Side-chain choices for a minibinder against an integrase catalytic region

This site on the integrase catalytic region from Pseudomonadota mixes aromatic and aliphatic side chains with charged ones, across helices and neighbouring loops. A binder has to cover the greasy surface without stranding polar groups away from water.

Target sequence: MGRLAPNVLNRQFQAPGPNQKWVTDITEFKVDGQKLYLSPVMDLYNGEIVAYQTSKRPELSLVRRMLHKAFARLKSSDRPLLHSDQGWHYQHPAYRVLLVEQALTQSMSRKGNCLGNAAIESFFGTLKAEYFHLNQFDSVEQLQQGLDRYIHYYNHERIKSKLKGLSPVQYRTQALSSN

Starting binder, 66 residues: MTKEEREILSEIIIELISEARFLSFQYGEGRLNWKKQSPKNKAKLLEYKAKAKFLKKIVKELKKLQ

Predicted structure:
């Protein structure tokens, strides 16, 4: 399928500013006998979900569409490292081509080492505990709508003590306006 | 109030604001279709609304101590 990238993140999970270290992973949901996959990009600076895509199928296009949205957020000077596990999507040659075209460095966790993905796995756990398991969804489409609303809440309203009582977006925008 | 006590109060206020925002999301923007919610979920959402309103009042009172 593809080649493994080195672990460039190398236990340096903290970023001093936005768009320097990104992580990505895929989670699935089951509703009404169907599956829905969620592929987000998280900025390790503040835990913000920079972009995401959902699909009923775990095809490469799920990740490609996510990346196109994420790349639209970048200024010409931004070149984040993009970290993932060793999933087949991230080993795909088309994935590597997309990153090279944007001059991004690809990073992967080593086999059996989950430390690099802990932040995005925590996000998936929070999303499922706070929203998916507390609600009933009639369809994949309704869940997609709910995920849009939850991620907006997560980015703009959900405060964190490690962000000094600010939401991810507030934390990023306060830092930009402080000078 | 001591420096340590002010820090604890700030942490408590942040925790209460976080809970109020979570509950407000659940009964507000997170609610997709009221009529199709189970009776258990409907009752829970109404409890969330009342709790969020009360937590906002408590936060106002606690901020007066800062």
């Amino acid at each position: 399928m593809g080649r493994l990238a080195p672990n460039v993140l190398n236990r340096q999970f903290q970023a001093p500013g936005p768009n320097q270290k990104w992580v990505t992973d895929i989670t699935e949901f089951k509703v009404d006998g169907q599956k829905l996959y969620l592929s987000p990009v998280m900025d390790l600076y503040n835990g913000e979900i920079v972009a995401y895509q959902t699909s009923k199928r775990p095809e490469l296009s799920l990740v490609r569409r996510m990346l196109h949205k994420a790349f639209a957020r970048l200024k010409s000077s931004d070149r984040p490292l993009l970290h993932s596990d060793q999933g087949w999507h991230y080993q795909h040659p088309a994935y590597r081509v997309l990153l090279v075209e944007q001059a991004l460095t690809q990073s992967m966790s080593r086999k059996g080492n989950c430390l690099g993905n802990a932040a995005i796995e925590s996000f998936f756990g929070t999303l499922k505990a706070e929203y998916f398991h507390l609600n009933q969804f009639d369809s994949v489409e309704q869940l997609q709508q709910g995920l849009d609303r939850y991620i907006h809440y997560y980015n703009h309203e959900r405060i964190k003590s490690k962000l000094k009582g600010l939401s991810p977006v507030q934390y990023r925008t306060q830092a930009l306006s402080s000078n | 109030m001591t420096k340590e006590e002010r820090e604890i109060l700030s942490e408590i206020i942040i925790e209460l604001i976080s809970e109020a925002r979570f509950l407000s999301f659940q009964y507000g923007e997170g609610r997709l279709n009221w009529k199709k919610q189970s009776p258990k979920n409907k009752a829970k959402l109404l409890e969330y609304k009342a709790k969020a309103k009360f937590l906002k009042k408590i936060v106002k009172e606690l901020k007066k101590l800062q």

All structures and effects on binding here were computed predictions, with none measured. Each design was built on the current lead, initially the starting binder, and compared with it.

The first design changed glutamate 29 to aspartate in the binder's first helix and tyrosine 48 to phenylalanine in its second. The Glu29 backbone had hydrogen-bonded to target Arg149, while Tyr48 had no lasting contact. Together, the substitutions had little effect on predicted binding. Asp29 kept the bond, though its charge lay near that of target Glu157.

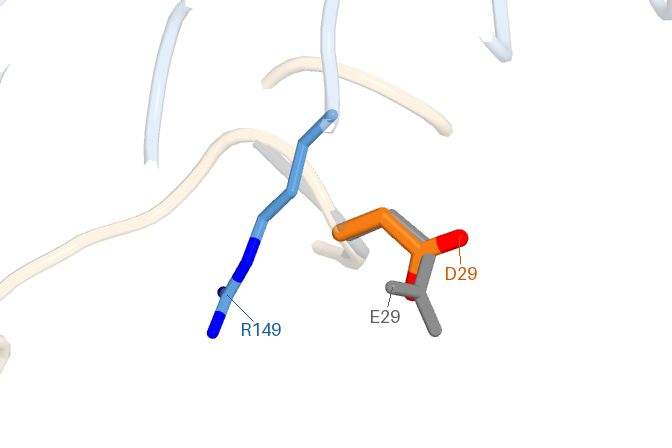
Glutamate 29 to aspartate beside target Arg149, with the old side chain gray, the new one orange and the target's residues blue. Throughout, dashed lines are the polar contacts of just the one model drawn; the discussion ignores those that don't recur across predictions.

Next came arginine 21 to alanine, phenylalanine 22 to serine and leucine 32 to phenylalanine, all in the first helix. On the target, Arg21 had touched Ile159 and the Glu157 backbone, Phe22 had met Glu130, and Leu32 had rested against Phe137, Gln142, Gln145, Gly146 and Arg149. The combination was expected to weaken binding. The binder could not be placed reliably, and no single substitution could be blamed.

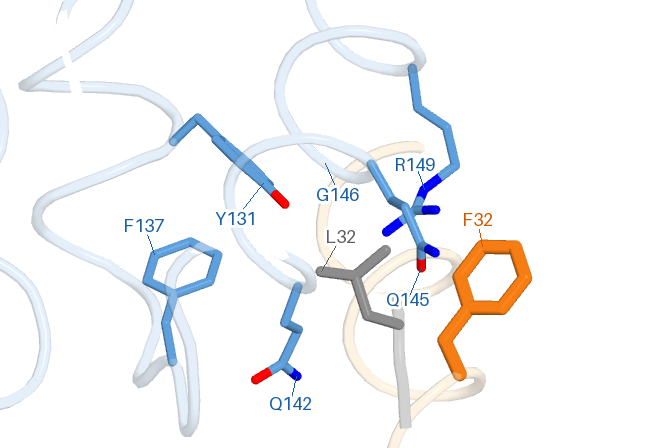
Leucine 32 to phenylalanine near target Phe137, Gln142 and Arg149.

Serine 18 to asparagine was paired with glutamine 26 to methionine along the same helix. Ser18 had touched target Ile159, and Gln26 had hydrogen-bonded to the backbone of target Glu130. The predicted outcome was an improvement, and this design became the current lead. Asn18 added a hydrogen bond to the Ile159 backbone, Met26 lay against target Tyr131, and binder Phe22 reached target Tyr153. These gains may have outweighed a lost salt bridge between binder Lys36 and target Asp138.

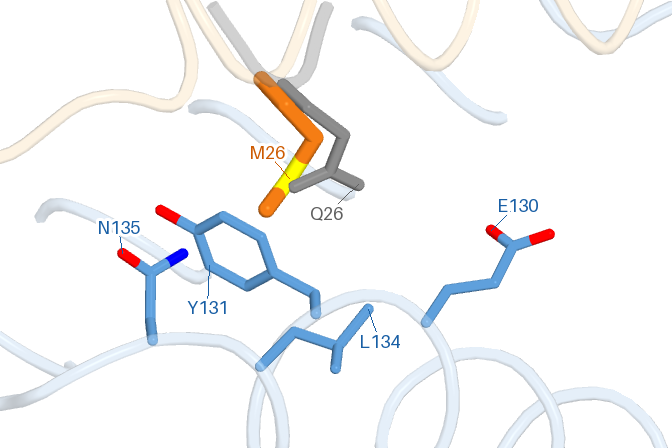
Glutamine 26 to methionine beside target Glu130, Tyr131 and Leu134.

Phenylalanine 25 to tyrosine came with leucine 32 to glutamine. Phe25, in the first helix, had nestled among target Tyr131, Arg149, Tyr150 and Tyr153, and Leu32 against target Phe137, Gln142 and Arg149. In this binder, the pair impaired modelled binding. Tyr25 hydrogen-bonded to the Tyr150 backbone and Gln32 to Arg149, but the new bonds apparently did not repay the packing lost at Arg149 and Phe137.

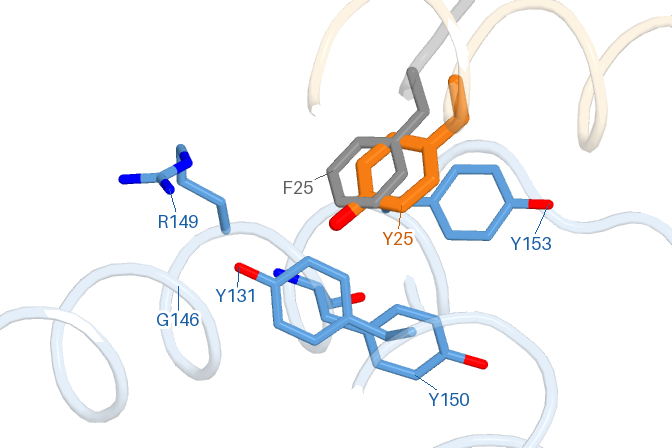
Phenylalanine 25 to tyrosine among target Tyr131, Arg149, Tyr150 and Tyr153.

Glutamate 29 to tyrosine and leucine 32 to methionine altered the end of that helix, where both old residues had met target Arg149. Binding was expected to weaken. Tyr29 now covered target Phe137, Gly146 and Arg149, while Met32 kept only Arg149. Binder Gly30 and Arg31 lost their backbone hydrogen bonds to the target, suggesting that the helix end had shifted.

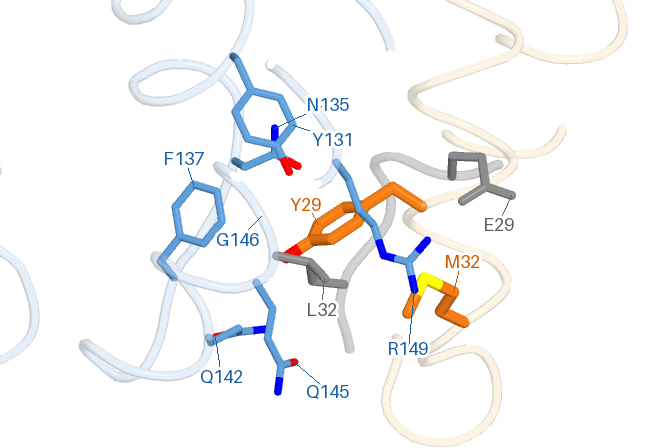
Glutamate 29 to tyrosine and leucine 32 to methionine near target Phe137, Gly146 and Arg149.

Another design combined isoleucine 17 to arginine, phenylalanine 22 to aspartate and glutamate 29 to valine. Ile17 had touched target Ile159, Phe22 had covered target Glu130, Leu134 and Tyr153, and the Glu29 backbone had held target Arg149. The computed outcome was a large loss. No dependable binding arrangement emerged, though a carboxylate in place of a ring beside Glu130 plausibly contributed.

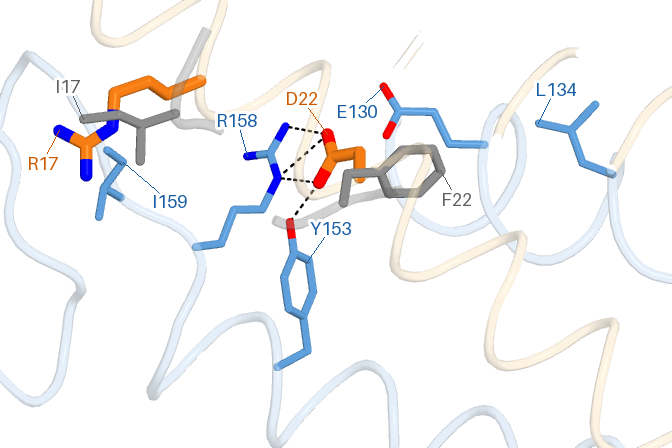
Phenylalanine 22 to aspartate and isoleucine 17 to arginine, with target Glu130, Leu134, Tyr153 and Ile159.

Phenylalanine 25 to aspartate, made alone, replaced the ring lying among the target's tyrosines and Arg149. It severely impaired predicted binding, leaving the binder's position uncertain. A short, charged side chain would probably leave this aromatic pocket unfilled and be costly to strip of water.

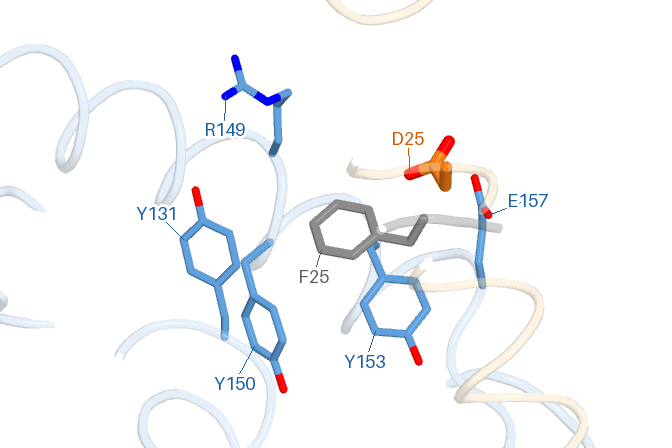
Phenylalanine 25 to aspartate among target Tyr131, Arg149, Tyr150 and Tyr153.

Isoleucine 14 to tryptophan and isoleucine 17 to tryptophan followed, earlier in the first helix. Both isoleucines had touched target Ile159, and Ile14 also target Ser161 and Gly165. The pair was expected to weaken binding. Both rings still reached Ile159, and Trp14 kept Gly165 but lost Ser161, so this target loop seemed to offer little for the extra bulk.

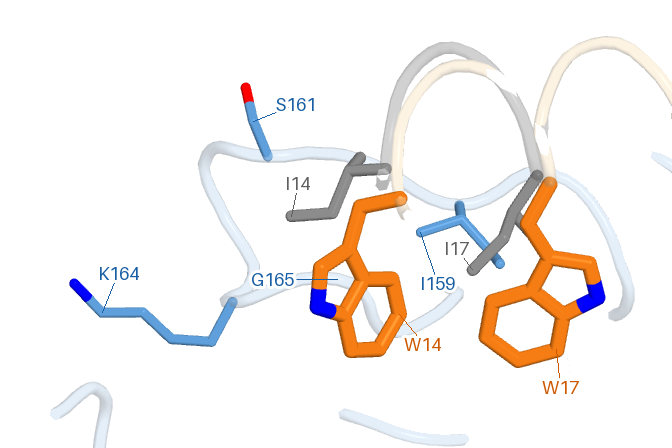
Isoleucines 14 and 17 to tryptophan beside target Ile159, Ser161 and Gly165.

Phenylalanine 25 to tyrosine then appeared with glutamine 37 to lysine. Phe25 had occupied the aromatic pocket, while Gln37, in a binder loop, had only grazed target Gln136. The predicted result was a large loss, with no trustworthy placement. Both designs carrying Tyr25 had thus fared worse, hinting that the pocket disfavors a hydroxyl, although neither isolated it.

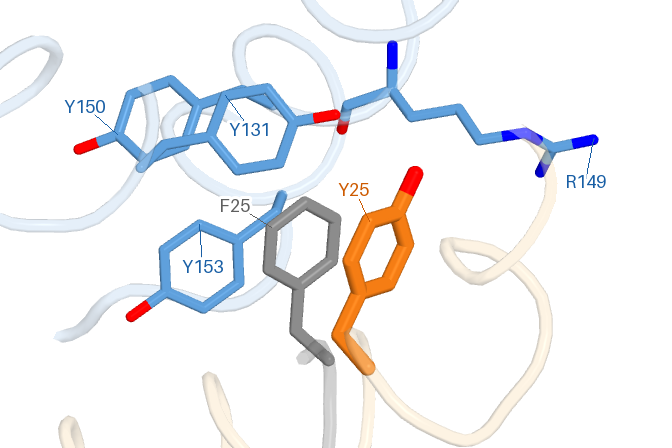
Phenylalanine 25 to tyrosine, with target Tyr131, Arg149, Tyr150 and Tyr153.

Asparagine 18 to methionine changed a residue that had both touched target Ile159 and hydrogen-bonded to its backbone. On its own, it impaired modelled binding. Met18 kept the packing without the bond, and binder Ile14 lost target Ile159 and Ser161, perhaps because the longer side chain crowded its neighbour.

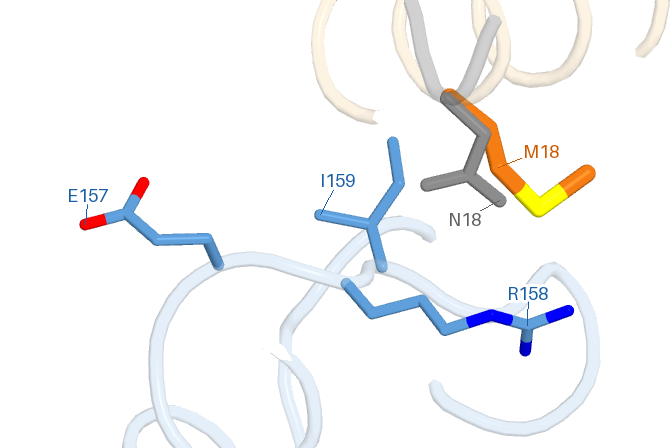
Asparagine 18 to methionine beside target Glu157, Arg158 and Ile159.

Isoleucine 14 to glutamate put a charge where the binder had met target Ile159, Ser161 and Gly165. It was expected to leave binding about as it was. Glu14 retained only Gly165, while farther along binder Met26 gained target Glu130 and binder Glu29 gained target Tyr131. Either these changes compensated or the isoleucine's packing mattered little.

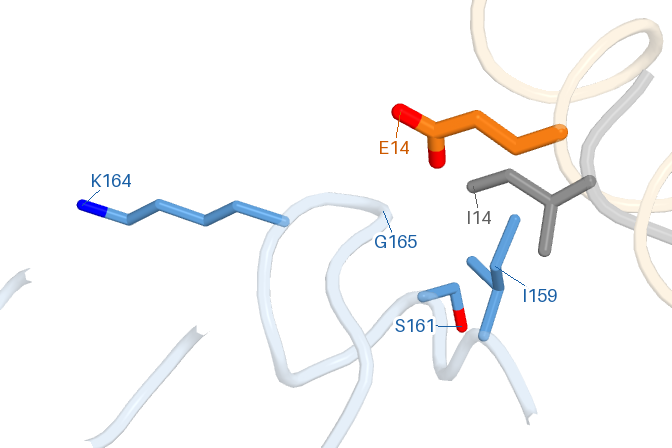
Isoleucine 14 to glutamate near target Ile159, Ser161 and Gly165.

Isoleucine 14 to leucine, phenylalanine 22 to arginine and leucine 32 to glutamate spanned the interface. The old residues had met the target around Ile159, Leu134 and Phe137, respectively. The computed outcome was a large loss. The complex was too uncertain to interpret, but putting charges on two hydrophobic contacts was a likely cause.

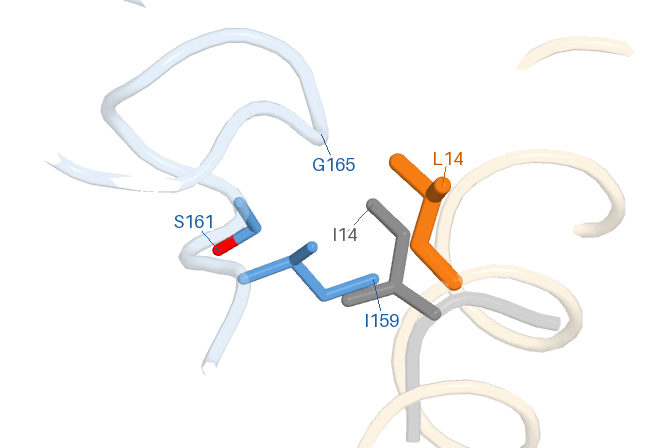
Isoleucine 14 to leucine beside target Ile159, Ser161 and Gly165.

Isoleucine 17 to threonine, asparagine 18 to serine and phenylalanine 22 to tryptophan came together. The first two had touched target Ile159, and Phe22 target Glu130, Leu134 and Tyr153. These substitutions greatly improved predicted binding, and the design became the current lead. All three kept their packing partners, though Ser18 lacked the asparagine's hydrogen bond. Binder Glu29 now lay against target Tyr131 and Arg149, hydrogen-bonding to the tyrosine, while the helix end lost its backbone bonds to the target. The broader indole may have covered its patch better, but its share of the gain was not isolated.

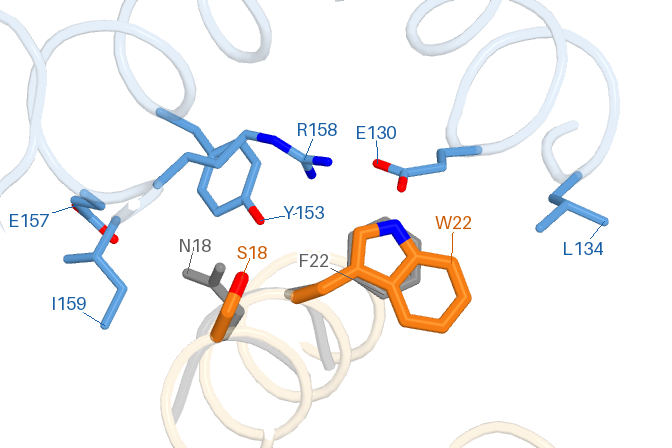
Phenylalanine 22 to tryptophan and asparagine 18 to serine, with target Glu130, Leu134, Tyr153 and Ile159.

Glutamate 19 to lysine reversed the charge of a first-helix residue with no persistent target contact. It was expected to improve binding, and it was carried into the current lead. Lys19 made no lasting contact either, so the contacts did not explain the gain.

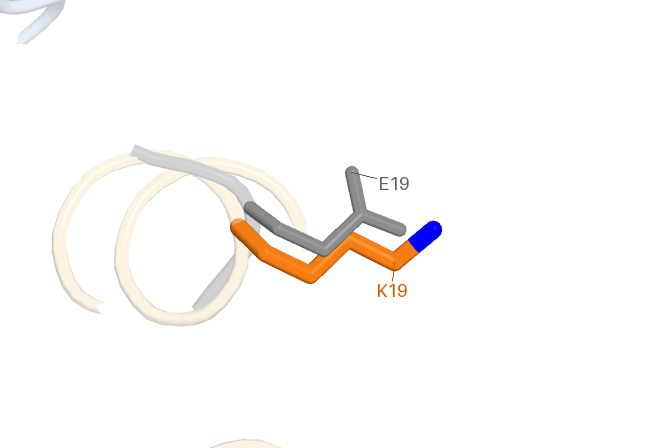
Glutamate 19 to lysine, with no target residue near enough to draw.

Serine 10 to asparagine and arginine 31 to glutamate, in the first helix, accompanied asparagine 33 to threonine in the following loop. None of the old residues had steadily engaged the target in the current lead. The predicted outcome was essentially no change, and the lead stood. The replacements also stayed off the target, which probably explained the tolerance.

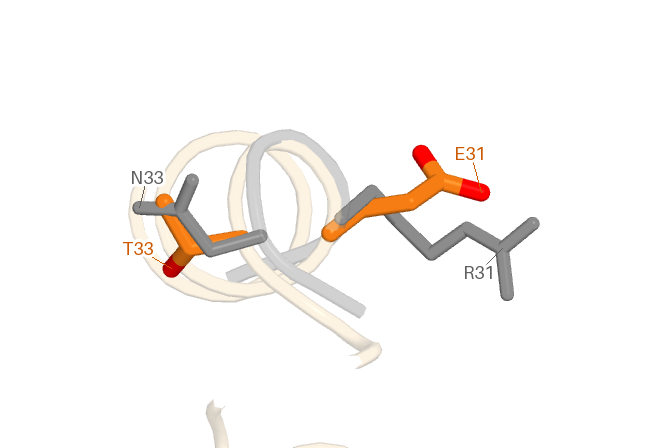
Asparagine 33 to threonine and arginine 31 to glutamate, with no target residue near enough to draw.

Tryptophan 22 to arginine replaced a ring that had covered target Glu130, Leu134 and Tyr153 and, in the current lead, hydrogen-bonded to the Glu130 backbone. It sharply impaired predicted binding. Arg22 touched only Glu130, suggesting that hydrophobic coverage mattered more here than an opposite charge.

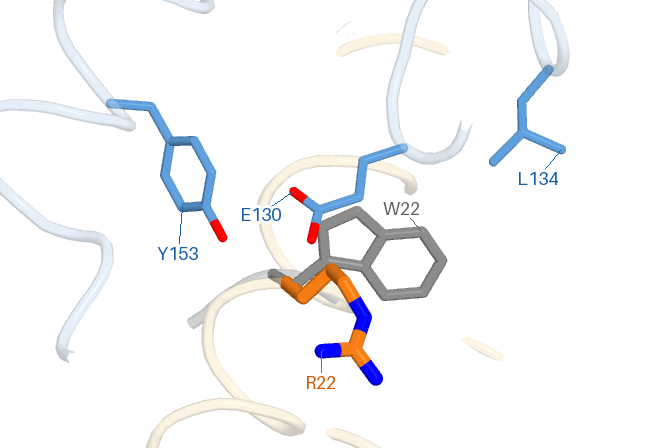
Tryptophan 22 to arginine beside target Glu130, Leu134 and Tyr153.

The best design overall differed from the start by Thr17, Lys19, Trp22 and Met26. It ranked far above the start in predicted binding, with a confidently modelled interface.

Its sequence: MTKEEREILSEIIIELTSKARWLSFMYGEGRLNWKKQSPKNKAKLLEYKAKAKFLKKIVKELKKLQ

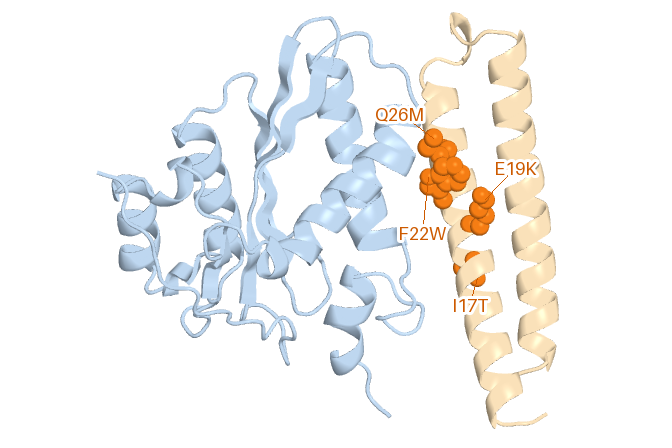
The whole final complex, with the target pale blue, the binder pale orange and the side chains that differ from the start as orange spheres.

For this target, the predictions favored a helix presenting two aromatic anchors: Trp22 against target Glu130, Leu134 and Tyr153, and Phe25 among target Tyr131, Arg149, Tyr150 and Tyr153. In the best design, Met26 supported them at target Leu134, Glu29 hydrogen-bonded to Tyr131 and formed a salt bridge with Arg149, and Leu32 leaned on that arginine. Small side chains at binder positions 17 and 18 suited the surface at target Ile159, and lysine was preferred to glutamate at binder position 19. The clearest things to avoid in the binder were arginine at 22 and aspartate at 25, followed by methionine at 18. Serine or aspartate at 22, tyrosine at 25, tryptophans at 14 and 17, and replacements for Leu32 also looked unfavorable, though each was seen only alongside other substitutions.